The target is a CpXC domain-containing protein from Euryarchaeota.

Target sequence: MKIKKSIDELKKIKFNVKCPNCGQKIKFKEEIDLEAAFDVPNSVLEKFDSTLFQCECGNEFFGAETEESELIDDLIEVFNELKEEGRVSYENRIFSLDIGVFDGLKYLKRLKDIGDKYDRGDIFE

Starting minibinder: NLSEEEVEEKVEEYKKQYSDEQMEQIKEMLKEIFPEIFEEVGDMSPEATLYMIAYLMLAINSGNPNPKKLQEEALKAVKKVVKKSQ

This is the structural model for those sequences.
Amino acid sequence: MKIKKSIDELKKIKFNVKCPNCGQKIKFKEEIDLEAAFDVPNSVLEKFDSTLFQCECGNEFFGAETEESELIDDLIEVFNELKEEGRVSYENRIFSLDIGVFDGLKYLKRLKDIGDKYDRGDIFE
Amino acid sequence: NLSEEEVEEKVEEYKKQYSDEQMEQIKEMLKEIFPEIFEEVGDMSPEATLYMIAYLMLAINSGNPNPKKLQEEALKAVKKVVKKSQ
Repeated sequence: MKIKKSIDELKKIKFNVKCPNCGQKIKFKEEIDLEAAFDVPNSVLEKFDSTLFQCECGNEFFGAETEESELIDDLIEVFNELKEEGRVSYENRIFSLDIGVFDGLKYLKRLKDIGDKYDRGDIFE
Repeated sequence: NLSEEEVEEKVEEYKKQYSDEQMEQIKEMLKEIFPEIFEEVGDMSPEATLYMIAYLMLAINSGNPNPKKLQEEALKAVKKVVKKSQ
């Protein structure tokens, strides 16, 4: 199975982070220069980790201190594995993903386990 | 959003590609990943299984890493097929 996705669609990153003190959701929005950032997932993590979040409860924390940092890192590991196996390609500003059903189900299991581990199916909302 | 045409094309592709034994393996893997769906709809026919994997594979290949959304879309597709076979 193969789907192509334009690089412009991968440009905006938005997800939620929970304040470690009160649990309030704080939105993280970032725009990545995809022409300069060959390794887009790691660039997102680096920006997230270095961001100082300020919660209404008065707590301040860096993204690196959160469970969401670990969640994003786990997701990057899945993506990098697909890339190393040649199932993700980047050509003419288009990502393509070519994966069979059995391998796709294995990676879906890993994605489901990550979402369950952090109880964060809502992170990308 | 996935088009019904894209899903039907994948269903026909997978139908030709996988044996009955492989389809049973796929169903068992799906039960492990999404037990909640099988609790709701019961055992799935091979046709329902093909629609479920077609939806999931198209969603995975679109780059959406949200497993809850993937599960919701798969459940909708399976329910539609189960209603037709009743």

All structures and binding outcomes here were predicted by computer; none came from an assay.

The first step was P65L, in a binder loop where proline only grazed target Phe124. The change seemed to help predicted binding. Leucine packed against target Phe79 and Leu111, while binder Asn61 gained hydrogen bonds to the backbone of target Leu97 and Ile99. The longer side chain probably reached hydrophobic surface that proline could not. This variant became the parent.

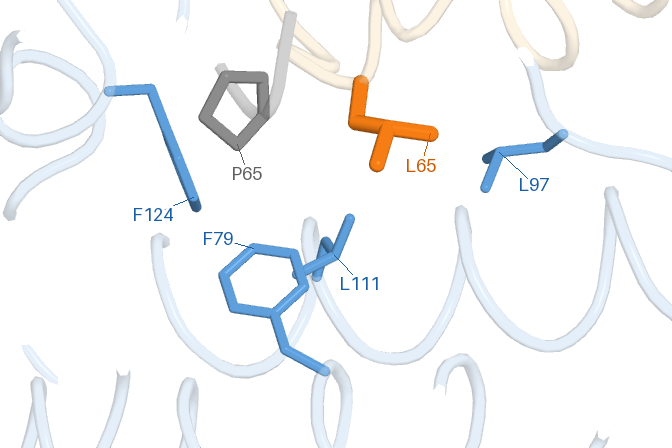
P65L near target Phe79, Leu111 and Phe124, with the old side chain gray, the new one orange and target residues blue. These views use one predicted model apiece and draw its polar contacts as dashes; the description keeps to bonds found in a majority of the models.

Next came I26V+M29Q+M57Q. Binder Ile26 and Met29 had shared target Val101, Phe102 and Leu105 between them, and Met57 lay along target Ile99 to Val101 and Gly104. Of the two, the better predicted binder was the parent, which was kept. Val26 held its contacts and added target Leu105, but Gln29 left target Phe102, and Gln57 traded its packing for a hydrogen bond to the target Ile99 backbone. Polar amides may have covered this surface less well than methionines in this pose.

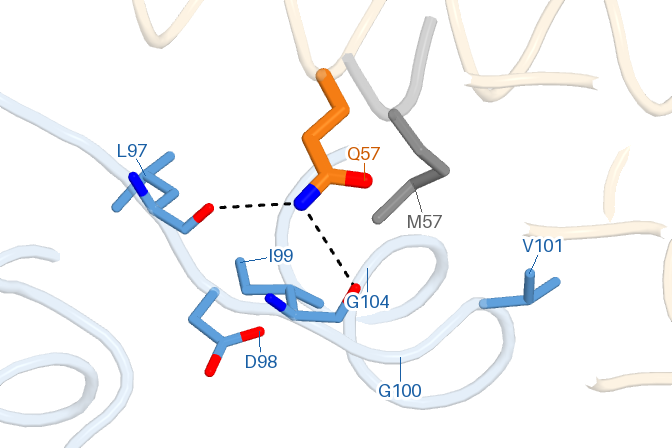
M57Q beside target Ile99, Gly100, Val101 and Gly104.

In N1F+I60A+L65A, binder Asn1 had made a backbone hydrogen bond with target Met1, Ile60 had touched target Leu108, and Leu65 had met target Phe79 and Leu111. With these mutations, predicted binding was far poorer, and no reliable complex emerged. The two alanines plausibly removed needed hydrophobic bulk, although Phe1 could not be excluded as a cause.

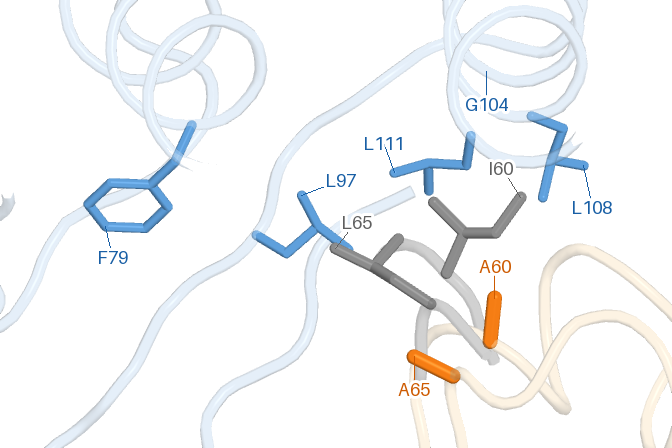
L65A and I60A near target Phe79, Leu108 and Leu111.

The following step was I33L+A59V+P67A. Binder Ile33 had rested on target Leu105, Leu108 and Lys109, Ala59 had brushed target Met1, and Pro67 had contacted target Leu108, Leu111, Lys112 and Phe124. For modelled binding, the combination was very harmful, leaving the binder without a dependable placement. Each mutation preserved nonpolar character, so shape may have mattered more than hydrophobicity alone.

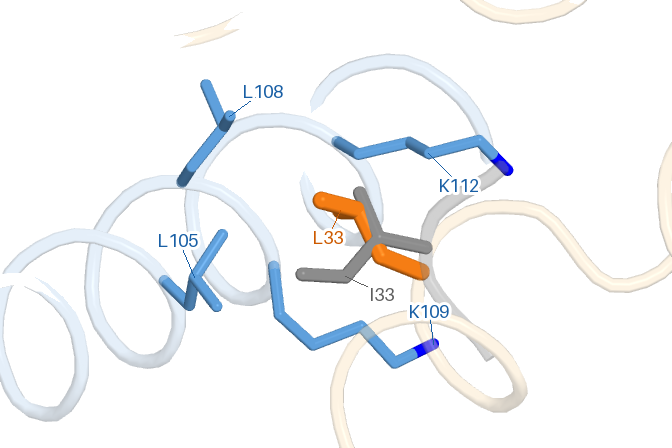
I33L beside target Leu105, Leu108, Lys109 and Lys112.

M57Q was then tried alone, replacing the helix 4 methionine that covered target Ile99 to Val101 and Gly104. Under this mutation, the interface was predicted to become weaker. Glutamine only skimmed that stretch, the binder shifted, and its Asn61 lost both hydrogen bonds to the target backbone. In this parent, the amide apparently gave up nonpolar packing without finding a replacement.

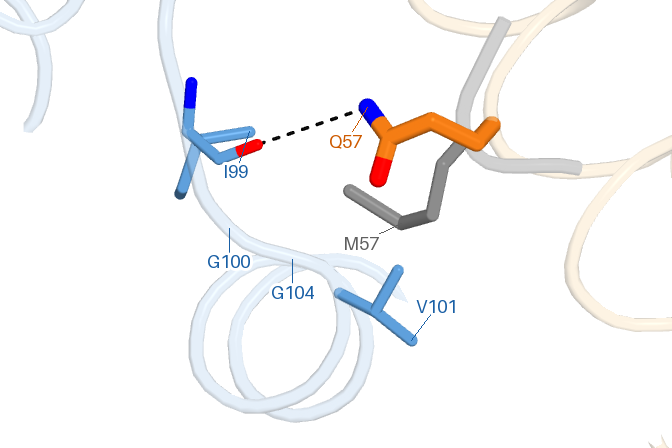
M57Q with target Ile99, Gly100, Val101 and Gly104.

E6W+Y18V+P67L altered binder Glu6, which had grazed target Lys4; Tyr18, which had lain on target Val101 and Phe102; and Pro67, near target Leu108, Leu111, Lys112 and Phe124. These changes seemed to hurt predicted binding. Trp6 reached target Ile3, but Val18 made no lasting contact and Leu67 retained only target Leu111. Losing the tyrosine ring was one plausible cause, though it was not tested separately.

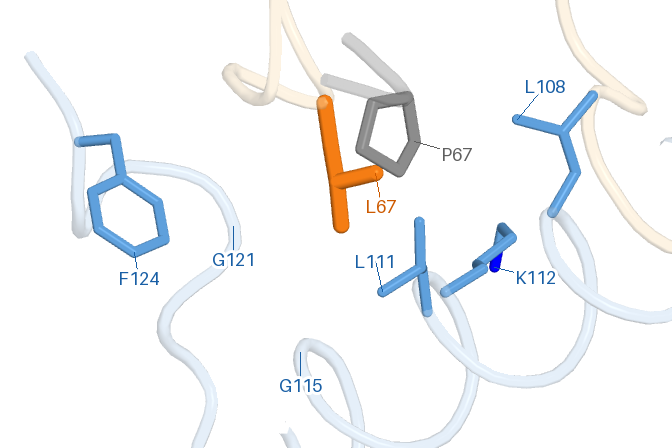
P67L near target Leu108, Leu111, Lys112 and Phe124.

E32A removed a helix 2 glutamate that had only light contact with target Lys109. Between parent and variant, neither was the better binder in the prediction, so the parent stayed. Alanine packed against the same lysine, suggesting that the opposite charges had contributed little.

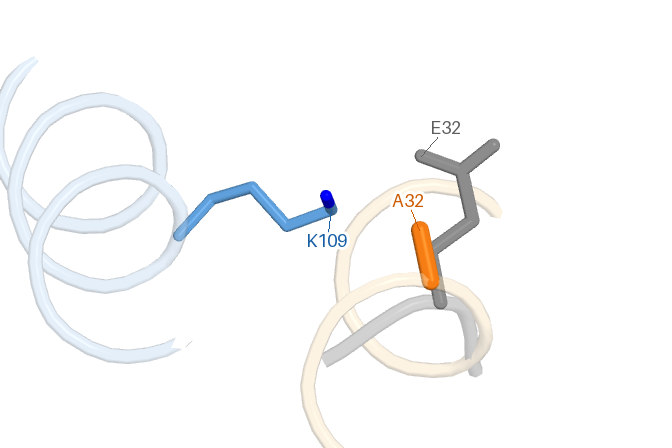
E32A beside target Lys109.

In Y14L+F34E+Y55F, binder Tyr14 had leaned on target Val101, Phe34 on target Leu108, and Tyr55 faintly on target Met1. With these mutations, binding was expected to be much poorer, and the model found no convincing arrangement. A carboxylate beside a target leucine could have been costly, as could shrinking position 14, but their effects were inseparable.

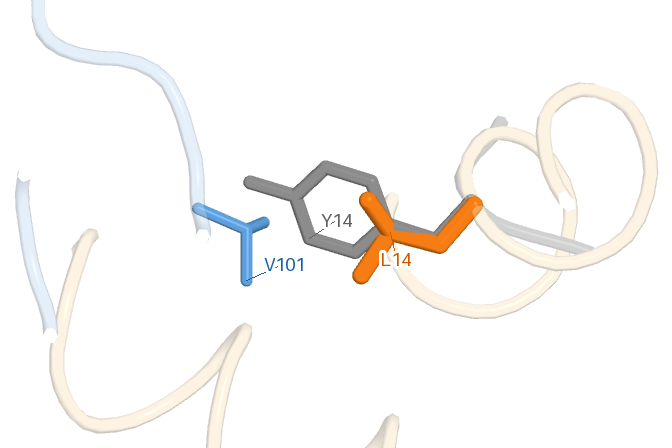
Y14L near target Val101, with the variant laid onto the parent's pose.

E6F+Q25D+L70H followed. Binder Glu6 had been at the fringe of target Lys4, Gln25 against target Phe102, and Leu70, in helix 5, against target Met1 and Leu108. For predicted binding, the set was harmful. Phe6 found no steady partner, Asp25 stayed on target Phe102, and His70 kept only target Leu108. The binder moved, drawing its Ile33 and Phe34 off that leucine, perhaps because the more polar side chains suited these hydrophobic surfaces poorly.

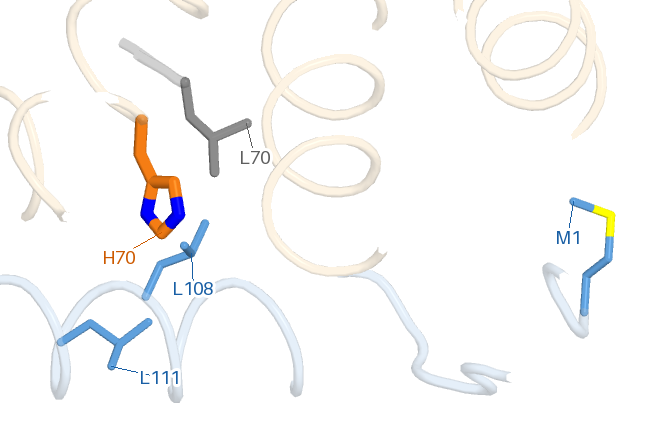
L70H near target Met1, Leu108 and Leu111.

The next step was L2V+M57F+E73D. Binder Leu2 had touched target Ile3, Met57 had covered target Ile99 to Val101 and Gly104, and Glu73 had no regular partner. Under these mutations, the modelled interface became neither stronger nor weaker. Val2 and Asp73 made no steady contacts, while Phe57 met target Met1 and Gly104 in a shifted pose. Binder Asn61 lost its hydrogen bonds, but new contacts, including a salt bridge from binder Glu6 to target Lys5, may have compensated. The parent was retained.

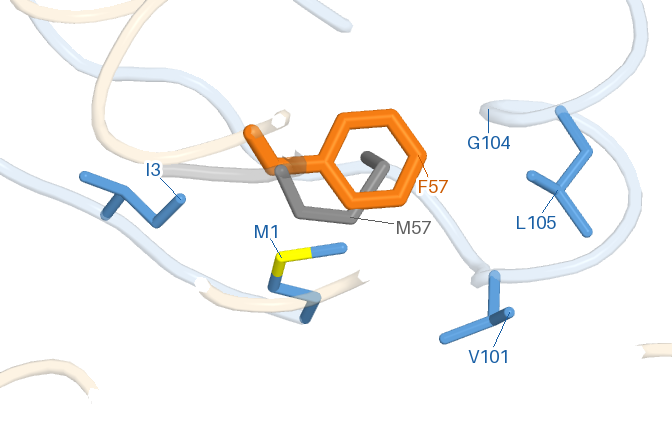
M57F near target Met1, Val101 and Gly104, with the old binder laid onto the new pose.

M29D+I33M+M57V changed binder Met29 and Ile33, which together had spanned target Phe102, Leu105, Leu108 and Lys109, and Met57, beside target Val101 and Gly104. The changes seemed to hurt predicted binding severely, and no trustworthy complex formed. A short, charged aspartate facing target Phe102 and Leu105 was a plausible liability, though the other two mutations also reshaped packing residues.

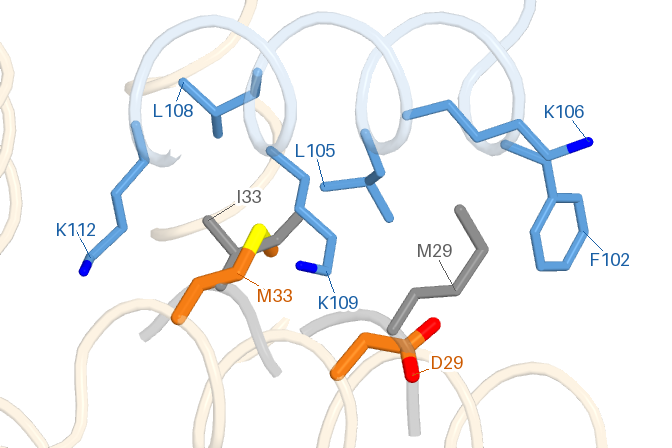
I33M and M29D facing target Phe102, Leu105, Leu108 and Lys109.

Y55R replaced a helix 4 tyrosine that scarcely reached target Met1. Neither parent nor variant came out ahead in predicted binding, and the mutation was dropped. Arginine made no persistent contact, so this position was probably peripheral.

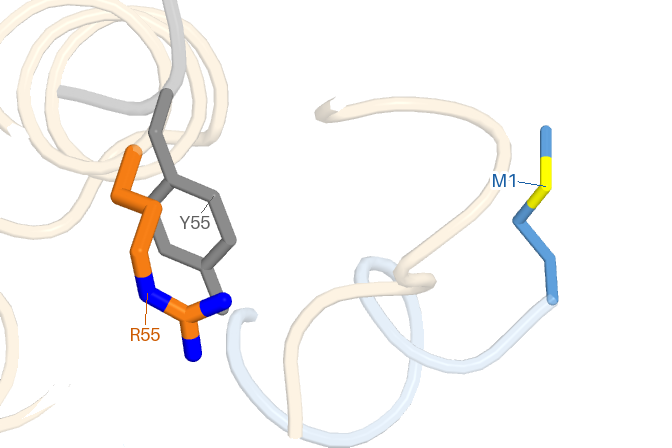
Y55R near target Met1.

In I26F+E32Q+L65V, binder Ile26 had packed against target Val101 and Phe102, Glu32 had brushed target Lys109, and Leu65 had reached target Phe79 and Leu111. With these mutations, binding was predicted to be comparable, leaving the parent in place. The pose shifted, Phe26 added target Leu105, Gln32 remained marginal, and Val65 only grazed target Leu111. Extra packing in helix 2 may have offset the loss in the loop.

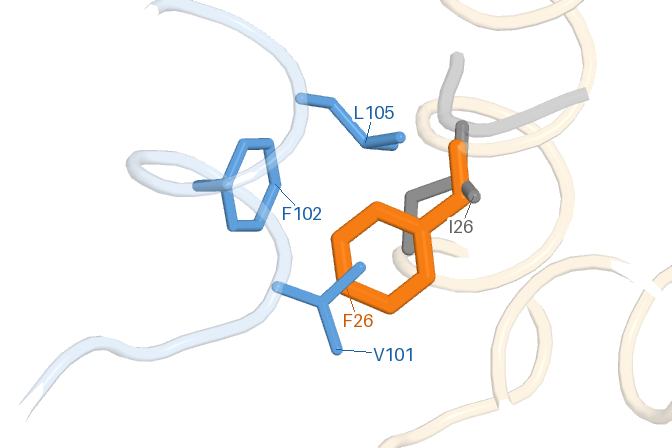
I26F against target Val101, Phe102 and Leu105.

M29Q+M57Q+P67L combined mutations seen before. Binder Met29 had contacted target Phe102 and Leu105, Met57 the stretch around target Val101, and Pro67 target Leu108, Leu111, Lys112 and Phe124. For predicted binding, the combination was highly beneficial, and it became the parent.

The binder settled differently. Its Gln29 hydrogen-bonded to the backbone of target Phe102 while still touching target Leu105, and Gln57 moved to target Met1. Leu67 packed on target Leu111 and Gly121 and formed a backbone hydrogen bond with that glycine; unlike proline, leucine has a backbone NH to donate. Binder Asn61 also bonded to target Lys5, and Leu65 reached target Ile13. Each mutation had appeared in a poorer variant, so the gain probably depended on the combination and its new pose.

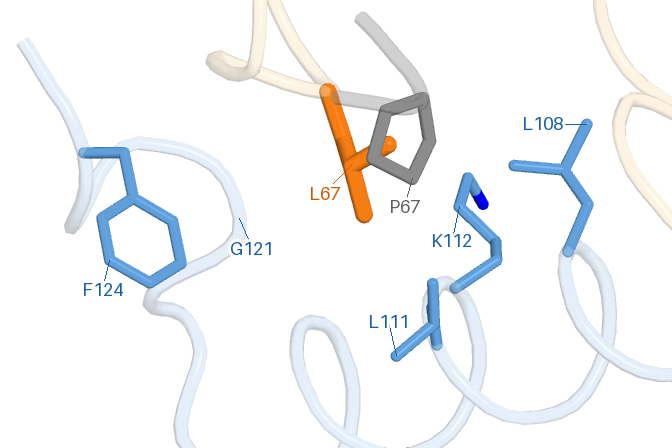
P67L near target Leu111, Lys112, Gly121 and Phe124.

M44I+I53L+A54V came next. Of the three binder residues, only Ile53 had steady contacts, with target Val101 and Leu105. Under these mutations, the interface was predicted to become stronger, and all three were carried forward. Leu53 kept only target Val101, and Ile44 and Val54 stayed clear of the target. Elsewhere, binder Ile26 regained target Val101 and Asn66 gained a hydrogen bond to the backbone of target Phe124. The effect may have been indirect, through repacking within the binder.

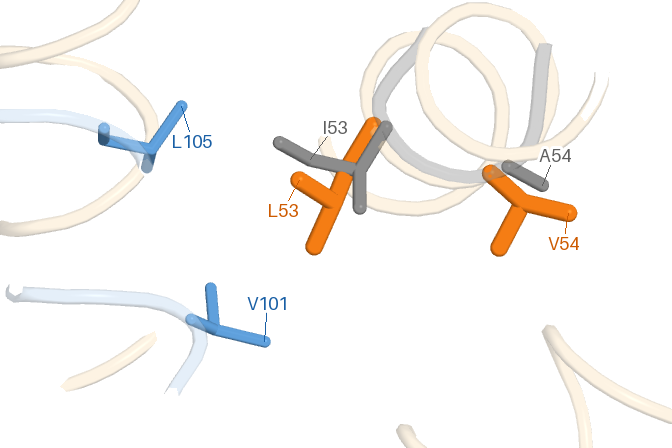
I53L and A54V, with target Val101 and Leu105.

In L53W+Q57L+L67Y, binder Leu53 had touched target Val101, Gln57 target Met1, and Leu67 target Lys112 and Gly121, with a backbone bond to the glycine. These changes seemed to hurt predicted binding badly. Trp53 added target Gly104 and Leu105, and Leu57 added target Ile3 and Leu97, but Tyr67 kept only target Lys112. The binder shifted, losing its hydrogen bonds to target Gly121, Phe102 and Lys5. The bulky rings may have displaced it at a cost that extra packing could not repay.

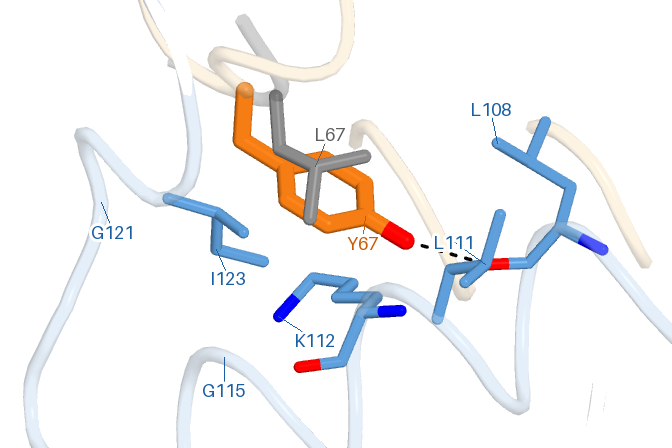
L67Y near target Leu111, Lys112 and Gly121.

N66R replaced a binder loop asparagine that had packed against target Asp122 and hydrogen-bonded to the backbone of target Phe124. Of the two, the parent was by far the better predicted binder. Arginine lost both interactions and touched target Glu125 instead. The short amide apparently fitted this backbone in a way the long cation could not, despite the acidic neighbors.

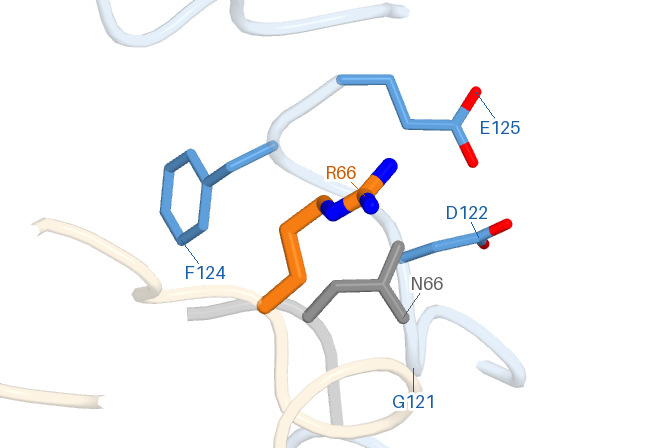
N66R beside target Asp122, Phe124 and Glu125.

Q57F changed the helix 4 glutamine resting on target Met1. With this mutation, binding was expected to be comparable, and glutamine was kept. Phenylalanine touched the same methionine, suggesting that the amide was dispensable in this pose.

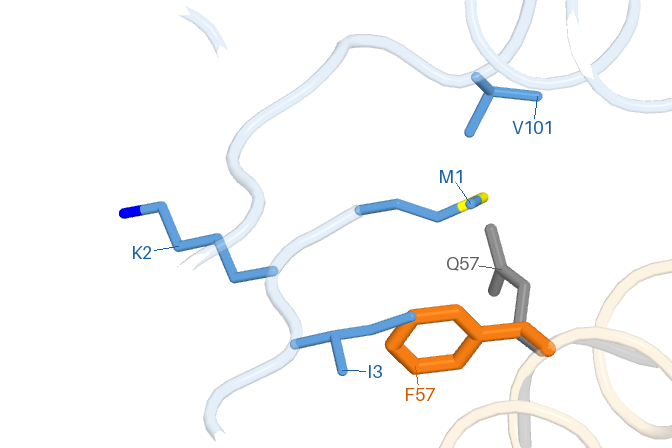
Q57F near target Met1, Ile3 and Val101.

The best design overall carried M29Q+M44I+I53L+A54V+M57Q+P65L+P67L. It was predicted to bind far better than the starting minibinder, with a confidently modelled interface.

Final sequence: NLSEEEVEEKVEEYKKQYSDEQMEQIKEQLKEIFPEIFEEVGDISPEATLYMLVYLQLAINSGNLNLKKLQEEALKAVKKVVKKSQ

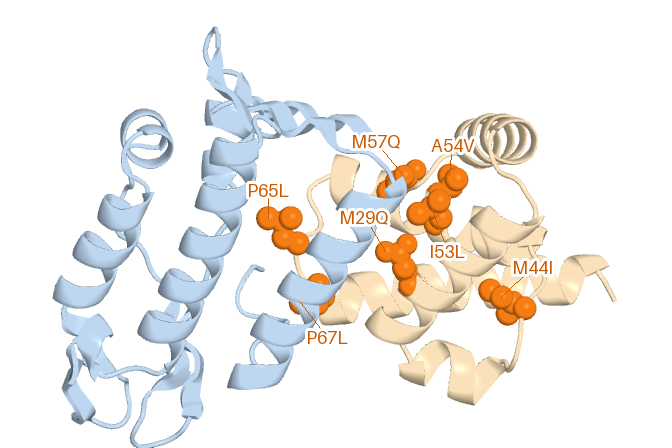
The final complex, with the target pale blue, the binder pale orange and side chains that differ from the start as orange spheres.

The predictions favored hydrophobic coverage of the target helix bearing Val101, Phe102, Leu105 and Leu108. Binder Tyr18, Ile26, Leu30, Ile33 and Leu53 supplied it, with Phe34 against target Lys112. They also favored precise hydrogen bonds around that patch: binder Gln29 to the backbone of target Phe102, Asn61 to target Lys5, Asn66 to the backbone of target Phe124, and the Leu67 backbone to target Gly121. Leucine at binder position 65 and asparagine at 66 had the clearest individual support.

Binder positions 32 and 55 tolerated substitution when tested, and 57 accepted glutamine or phenylalanine in the final pose. The predictions disfavored arginine at 66 and, less certainly because they were tested in combinations, acidic residues at 29 or 34, alanines at 60 and 65, and large aromatics at 53 and 67. Preferences depended on context, and glutamine at 57, unfavorable alone, belonged to the best predicted design.